Client: My target is a bacterial DUF2237 domain-containing protein. What is the site like?

Consultant: It is mostly loops, rich in aromatic and other nonpolar side chains, beside a short strand and parts of helices.

Client: Here is the target: MTTATNVLGTPLAPCCTSPMTGFYRDGCCNTGAGDMGVHVVCAQMTPEFLAFTKAQGNDLSTPMPAFQFPGLKPGDRWCLCAPRWQEALEAGVAPPVILDATHASAVEHVSLADLKNYAL

And my starting 70-residue minibinder: QKIFKAGKYTIYMEKYGFKIVDENGKAIDINYNQISAKIMDEILAKLKRLMSEKQFNEFMKELRKQRKQQ

Predicted complex (target, then binder):
Amino acid sequence: MTTATNVLGTPLAPCCTSPMTGFYRDGCCNTGAGDMGVHVVCAQMTPEFLAFTKAQGNDLSTPMPAFQFPGLKPGDRWCLCAPRWQEALEAGVAPPVILDATHASAVEHVSLADLKNYAL
Amino acid sequence: QKIFKAGKYTIYMEKYGFKIVDENGKAIDINYNQISAKIMDEILAKLKRLMSEKQFNEFMKELRKQRKQQ
């Protein structure tokens, strides 16, 4: 199995398996050409981010079984769409990120400096 | 707002997804943040069967454009 690279230039670590995250639902923030959301930022949910992103039309708190989406609570880690993380950053409510589990392609959408400022 | 037809469905492109509306006005929101690879593949396969090749290619082009613009 080929290992993807994180934003630090090391092998991409798993983000979370409970809940099982990732575009491919394999616990890793991997991506590919079919990943229109760009699920590359491993973030830890906060009440502030969940409320903000819901207000922006991105309800991550409600389970959607038909979409294999479990619903998230504060403290859960999830492979966020990079543009949604940037949106939250601009509003001052970006959640913390796990750099080891954040795919290298995240820097195509958000700055590495900003990711490092929010690193756990 | 870009709009596409797929059989009796109408697709409204949104910034972080798209909305599929049936002939009765019932809608399903496809939110990219919630959607797995498996579910997206299933949705695209169904849309491909409901659209002409030209329409489907234009829809896919718009999806890729959205990805690049974010």

Consultant: Every structure and outcome here comes from computation, with nothing measured in a lab.

Client: Is A37L+I39L expected to increase the binder's affinity?

Consultant: No, a large decrease is expected. L37 keeps alanine's backbone hydrogen bond to target F23 and its packing on F23 and Y24. L39 still meets target F67 but loses Q68, and binder S36 loses its hydrogen bond to Q68. The leucines may fit poorly, though neither can be blamed alone.

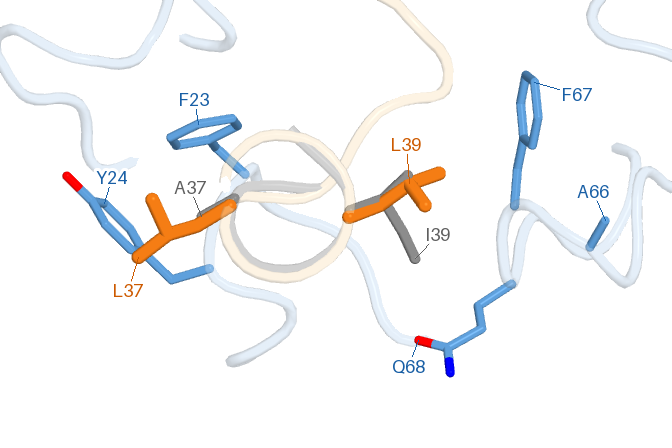
A37L+I39L near target F23, Y24, F67 and Q68, with old side chains gray, new ones orange and target residues blue. Throughout, dashed lines are the polar contacts of just the one model drawn; the description keeps to bonds found in a majority of the models.

Client: Does I28E+N33D leave predicted binding unchanged?

Consultant: No, it goes up. On a binder strand, E28 packs against target F67, which isoleucine only grazed. In the following loop, D33 keeps asparagine's packing on target N58, L60 and C81 and its hydrogen bond to the C81 backbone, and adds one to N58. Either swap could be responsible, and both carry forward in the best design so far.

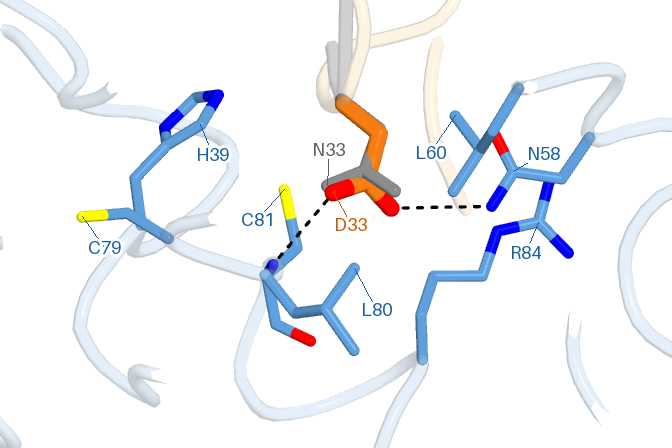
N33D among target N58, L60, C81 and R84.

Client: Does S36Q bring stronger predicted binding than that design?

Consultant: No, it weakens. In the binder's loop, glutamine packs on target R25 and hydrogen-bonds to Q68, as serine did. However, binder Y16 loses target P83 and E87, and binder N31 loses its bond to N58. The longer side chain may shift the binder, so serine stays.

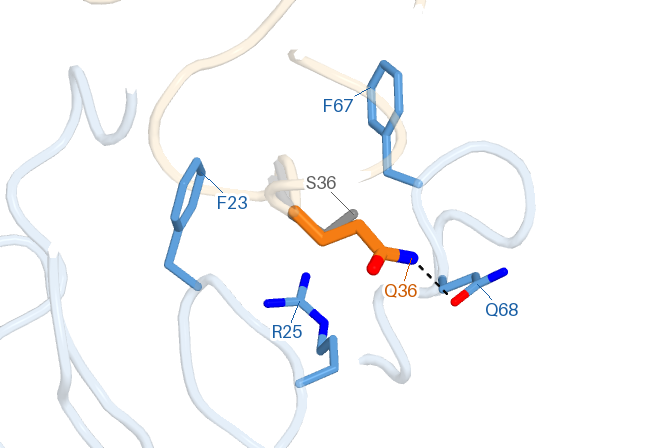
S36Q beside target R25 and Q68.

Client: Is the D29S+K38R mutant a predicted improvement?

Consultant: No, it's on par. Binder position 29 skims target F67 either way. In the first helix, R38 hydrogen-bonds to target Q68, which lysine hardly reached, but the pair brings no net gain and is left behind.

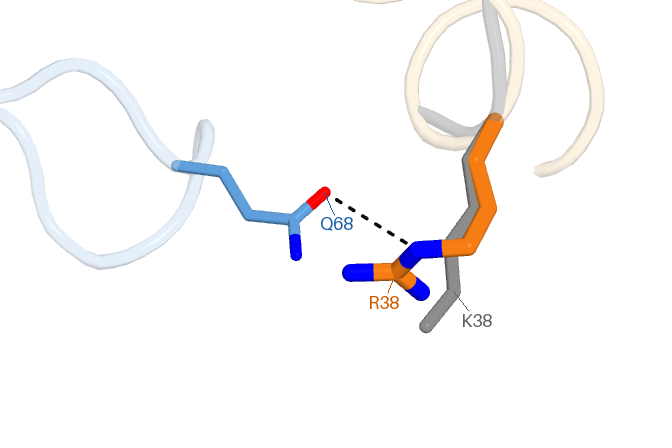
K38R beside target Q68.

Client: Tell me whether E28L affects modelled binding.

Consultant: It doesn't appear to. Leucine rests against target F67 as glutamate did, suggesting that the charge is dispensable. E28 stays.

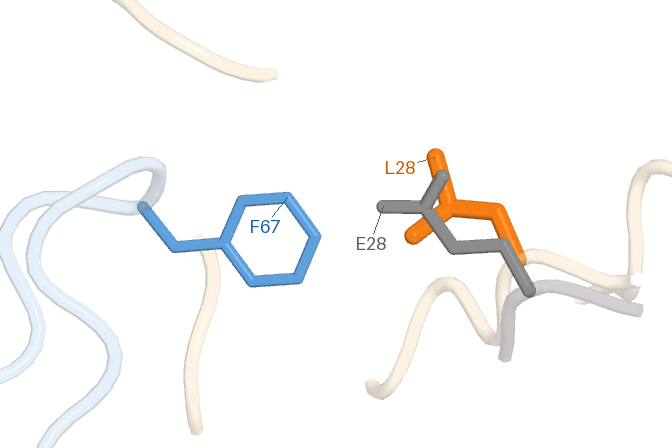
E28L beside target F67.

Client: Could Y16F cost the binder some grip?

Consultant: No, the predicted grip stays as before. Without its hydroxyl, this binder loop residue loses target E87 but still packs on P83 and R84, so the ring seems sufficient. Tyrosine is kept.

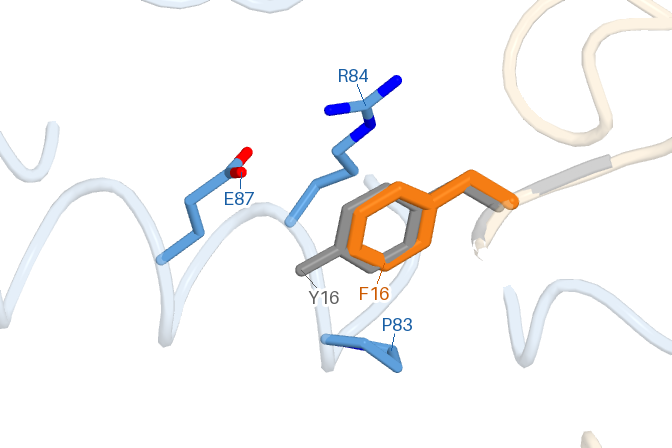
Y16F near target P83, R84 and E87.

Client: Is N31R+A37P expected to raise affinity?

Consultant: No, a large drop is expected, and the mutant has no reliable bound structure. Binder N31 had hydrogen-bonded to target N58, and A37 to the F23 backbone. Proline lacks a backbone NH and arginine is much longer than asparagine, so either could disrupt the fit.

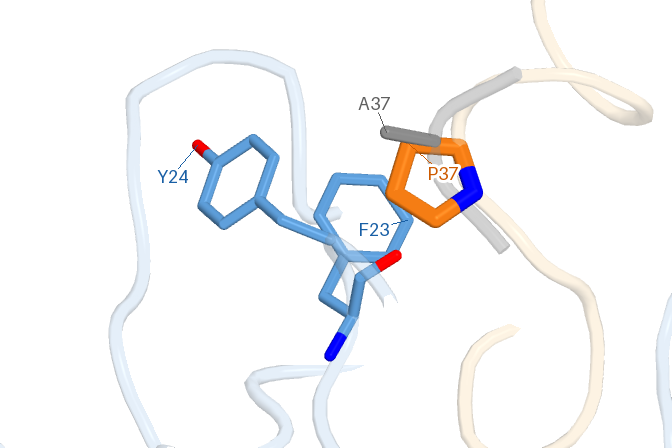
A37P near target F23 and Y24, with the mutant laid onto the earlier design's pose.

Client: Does Q34M leave predicted binding unchanged?

Consultant: Yes, unchanged. Methionine gives up glutamine's hydrogen bond to the target's D59 backbone, while keeping the main-chain bond to R25 and the packing on F67 and F69. Those retained contacts probably matter more in this part of the binder's loop. Q34 stays.

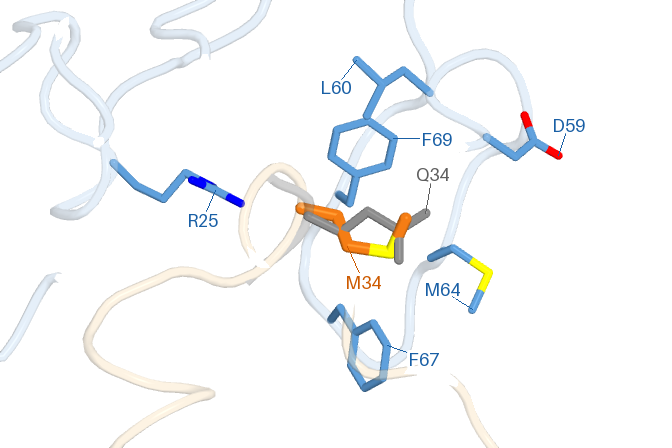
Q34M among target R25, D59, F67 and F69.

Client: Does I35E strengthen modelled binding?

Consultant: No, it weakens sharply. Glutamate still lies against target F67, but binder N31 and D33 lose their hydrogen bonds to N58. Putting a charge into this nonpolar contact is probably costly and may unsettle the loop.

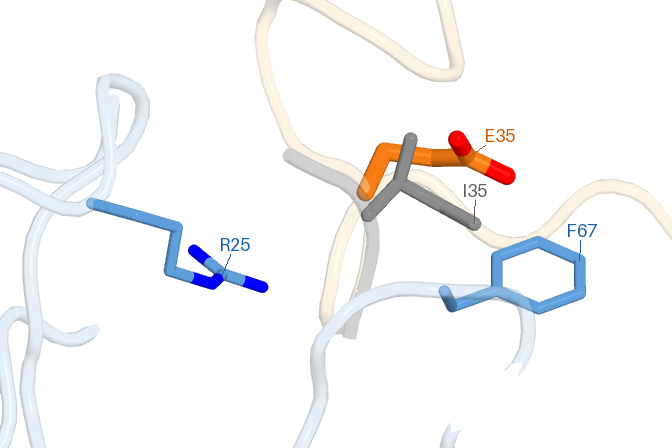
I35E near target R25 and F67.

Client: Is R64H a predicted improvement on the best design so far?

Consultant: No, it's level. In the binder's second helix, histidine packs on target M36, which arginine only brushed. That extra contact seems to add little, and arginine stays.

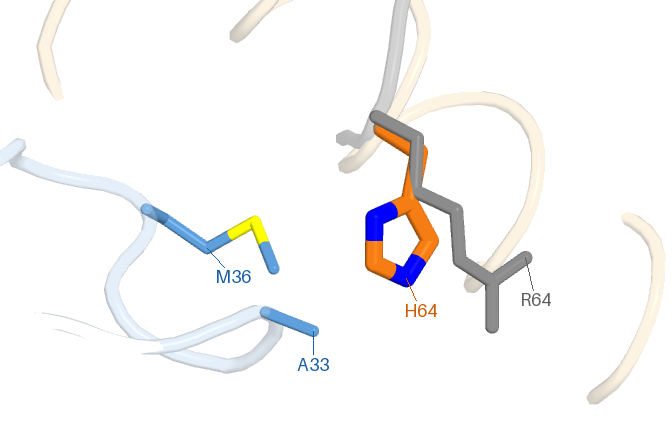
R64H near target A33 and M36.

Client: Does I35W affect modelled binding?

Consultant: It seems to: binding weakens greatly. Tryptophan keeps the contact with target F67 and gains a backbone hydrogen bond to H39, while binder L63 loses target M36. The large ring may force a poorer fit, though the contacts alone don't explain so large a loss.

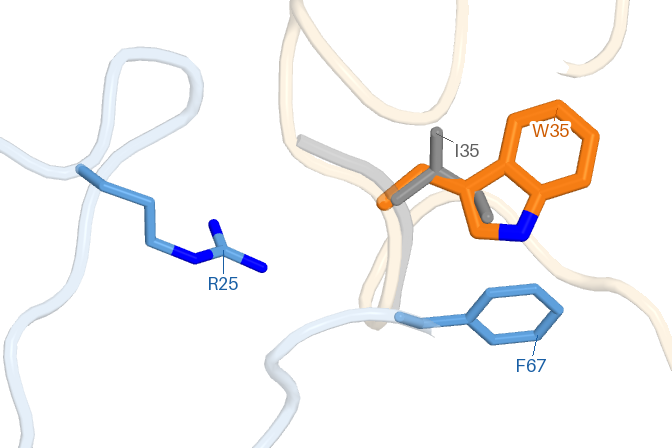
I35W near target R25 and F67.

Client: Could I35L loosen the grip?

Consultant: No, the predicted grip holds. Leucine packs on target F67 like isoleucine, although binder D33 trades some partners. Set beside glutamate and tryptophan, this suggests that position 35 suits a medium-sized aliphatic side chain. Isoleucine stays.

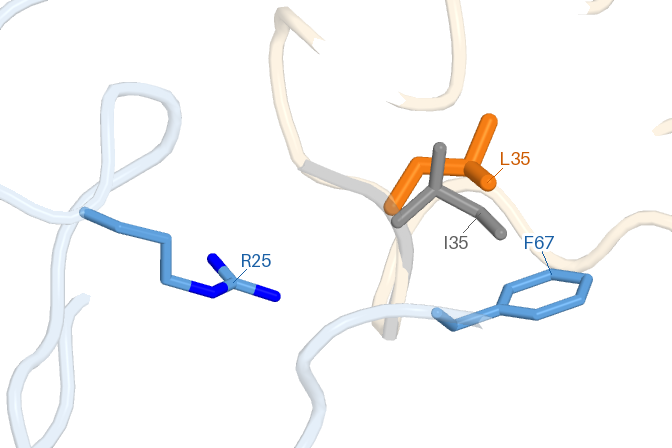
I35L near target R25 and F67.

Client: Is I3T expected to increase affinity?

Consultant: No, no change is expected. Neither residue makes lasting contact with the target from the binder's first strand, and the swap is not kept.

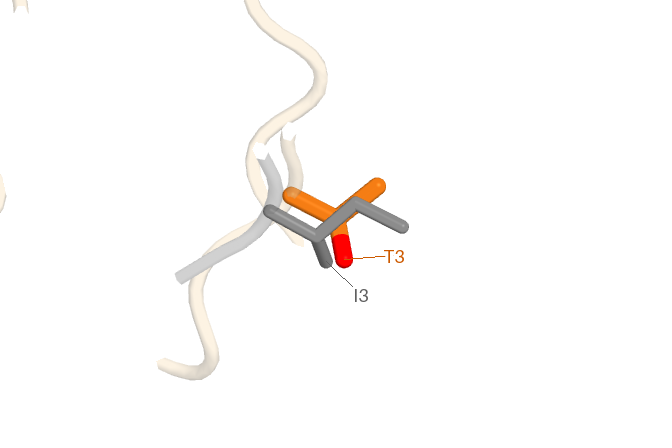
I3T, with no target residue close enough to be drawn.

Client: Does R64F leave predicted binding as it is?

Consultant: Yes. Like arginine, phenylalanine hardly reaches target M36. With histidine also neutral, binder position 64 looks peripheral, and R64 remains.

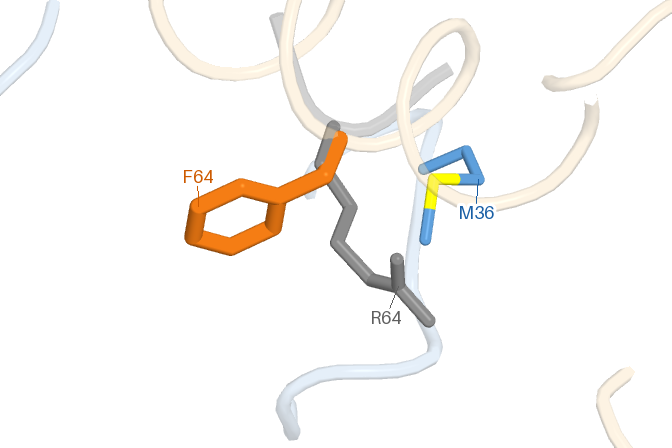
R64F near target M36.

Client: Does D33Q give stronger predicted binding than the best design so far?

Consultant: Yes, stronger binding results. Glutamine gives up aspartate's hydrogen bond to target N58 but keeps its packing and its bond to the C81 backbone. It adds packing on L80, a hydrogen bond to the C79 backbone, and a main-chain bond to H39. Its extra length and an amide that both donates and accepts hydrogen bonds probably suit the target's strand. Q33 carries forward.

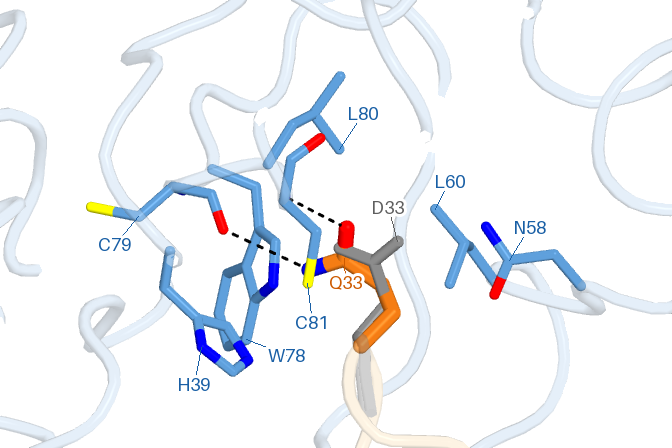
D33Q among target H39, N58, L60, C79, L80 and C81.

Client: Is L63I a predicted improvement on that?

Consultant: No, it's on par. Both side chains pack from the binder's second helix onto target M36, which seems to accept either shape. Leucine stays.

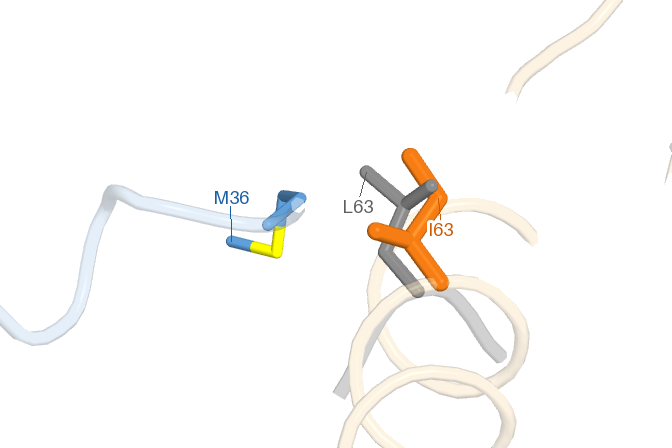
L63I beside target M36.

Client: Tell me whether S36M affects modelled binding.

Consultant: It seems to: binding is far weaker, with no trustworthy placement on the target. Serine packed against target R25 and Q68 and hydrogen-bonded to Q68. Methionine is longer and lacks the hydroxyl. Since glutamine kept that bond and still fared worse, limited room is a plausible reason.

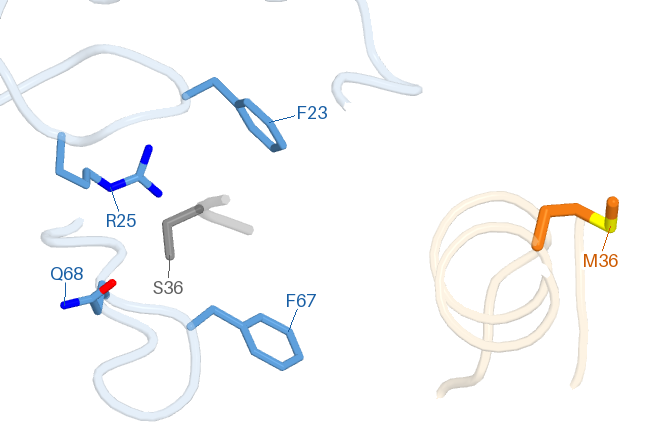
S36M near target R25 and Q68, with the mutant laid onto the earlier design's pose.

Client: Which design comes out best overall?

Consultant: The one carrying I28E+N33Q relative to the start. It is predicted to bind far better than the starting design, with a confidently modelled interface.

Its sequence is: QKIFKAGKYTIYMEKYGFKIVDENGKAEDINYQQISAKIMDEILAKLKRLMSEKQFNEFMKELRKQRKQQ

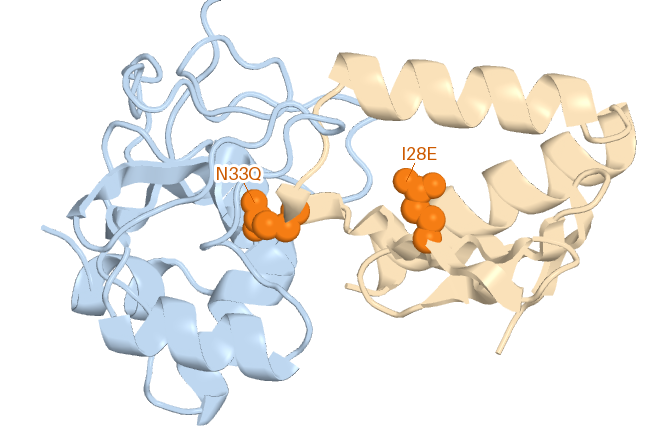
The final complex, with the target pale blue, the binder pale orange and side chains that differ from the start as orange spheres.

Client: So what does this target want from a binder?

Consultant: The predictions favor an interface carried by binder residues 31 to 39. They prefer glutamine at 33, bonding to the backbone of target C79 and C81, isoleucine or leucine at 35 against F67, and a small serine at 36 beside R25 and Q68. Glutamine or methionine serves at 34, against F67 and F69. N31, A37 and I39 are best kept, though they were changed only in pairs.

Around that core, tyrosine or phenylalanine at 16 covers target P83 and R84, and leucine or isoleucine at 63 meets M36. Binder Y32, R67 and Q70 also make contacts but are untested, while positions 3, 28 and 64 look tolerant. The predictions argue against glutamate or tryptophan at 35, long side chains at 36, and the pairs A37L+I39L and N31R+A37P.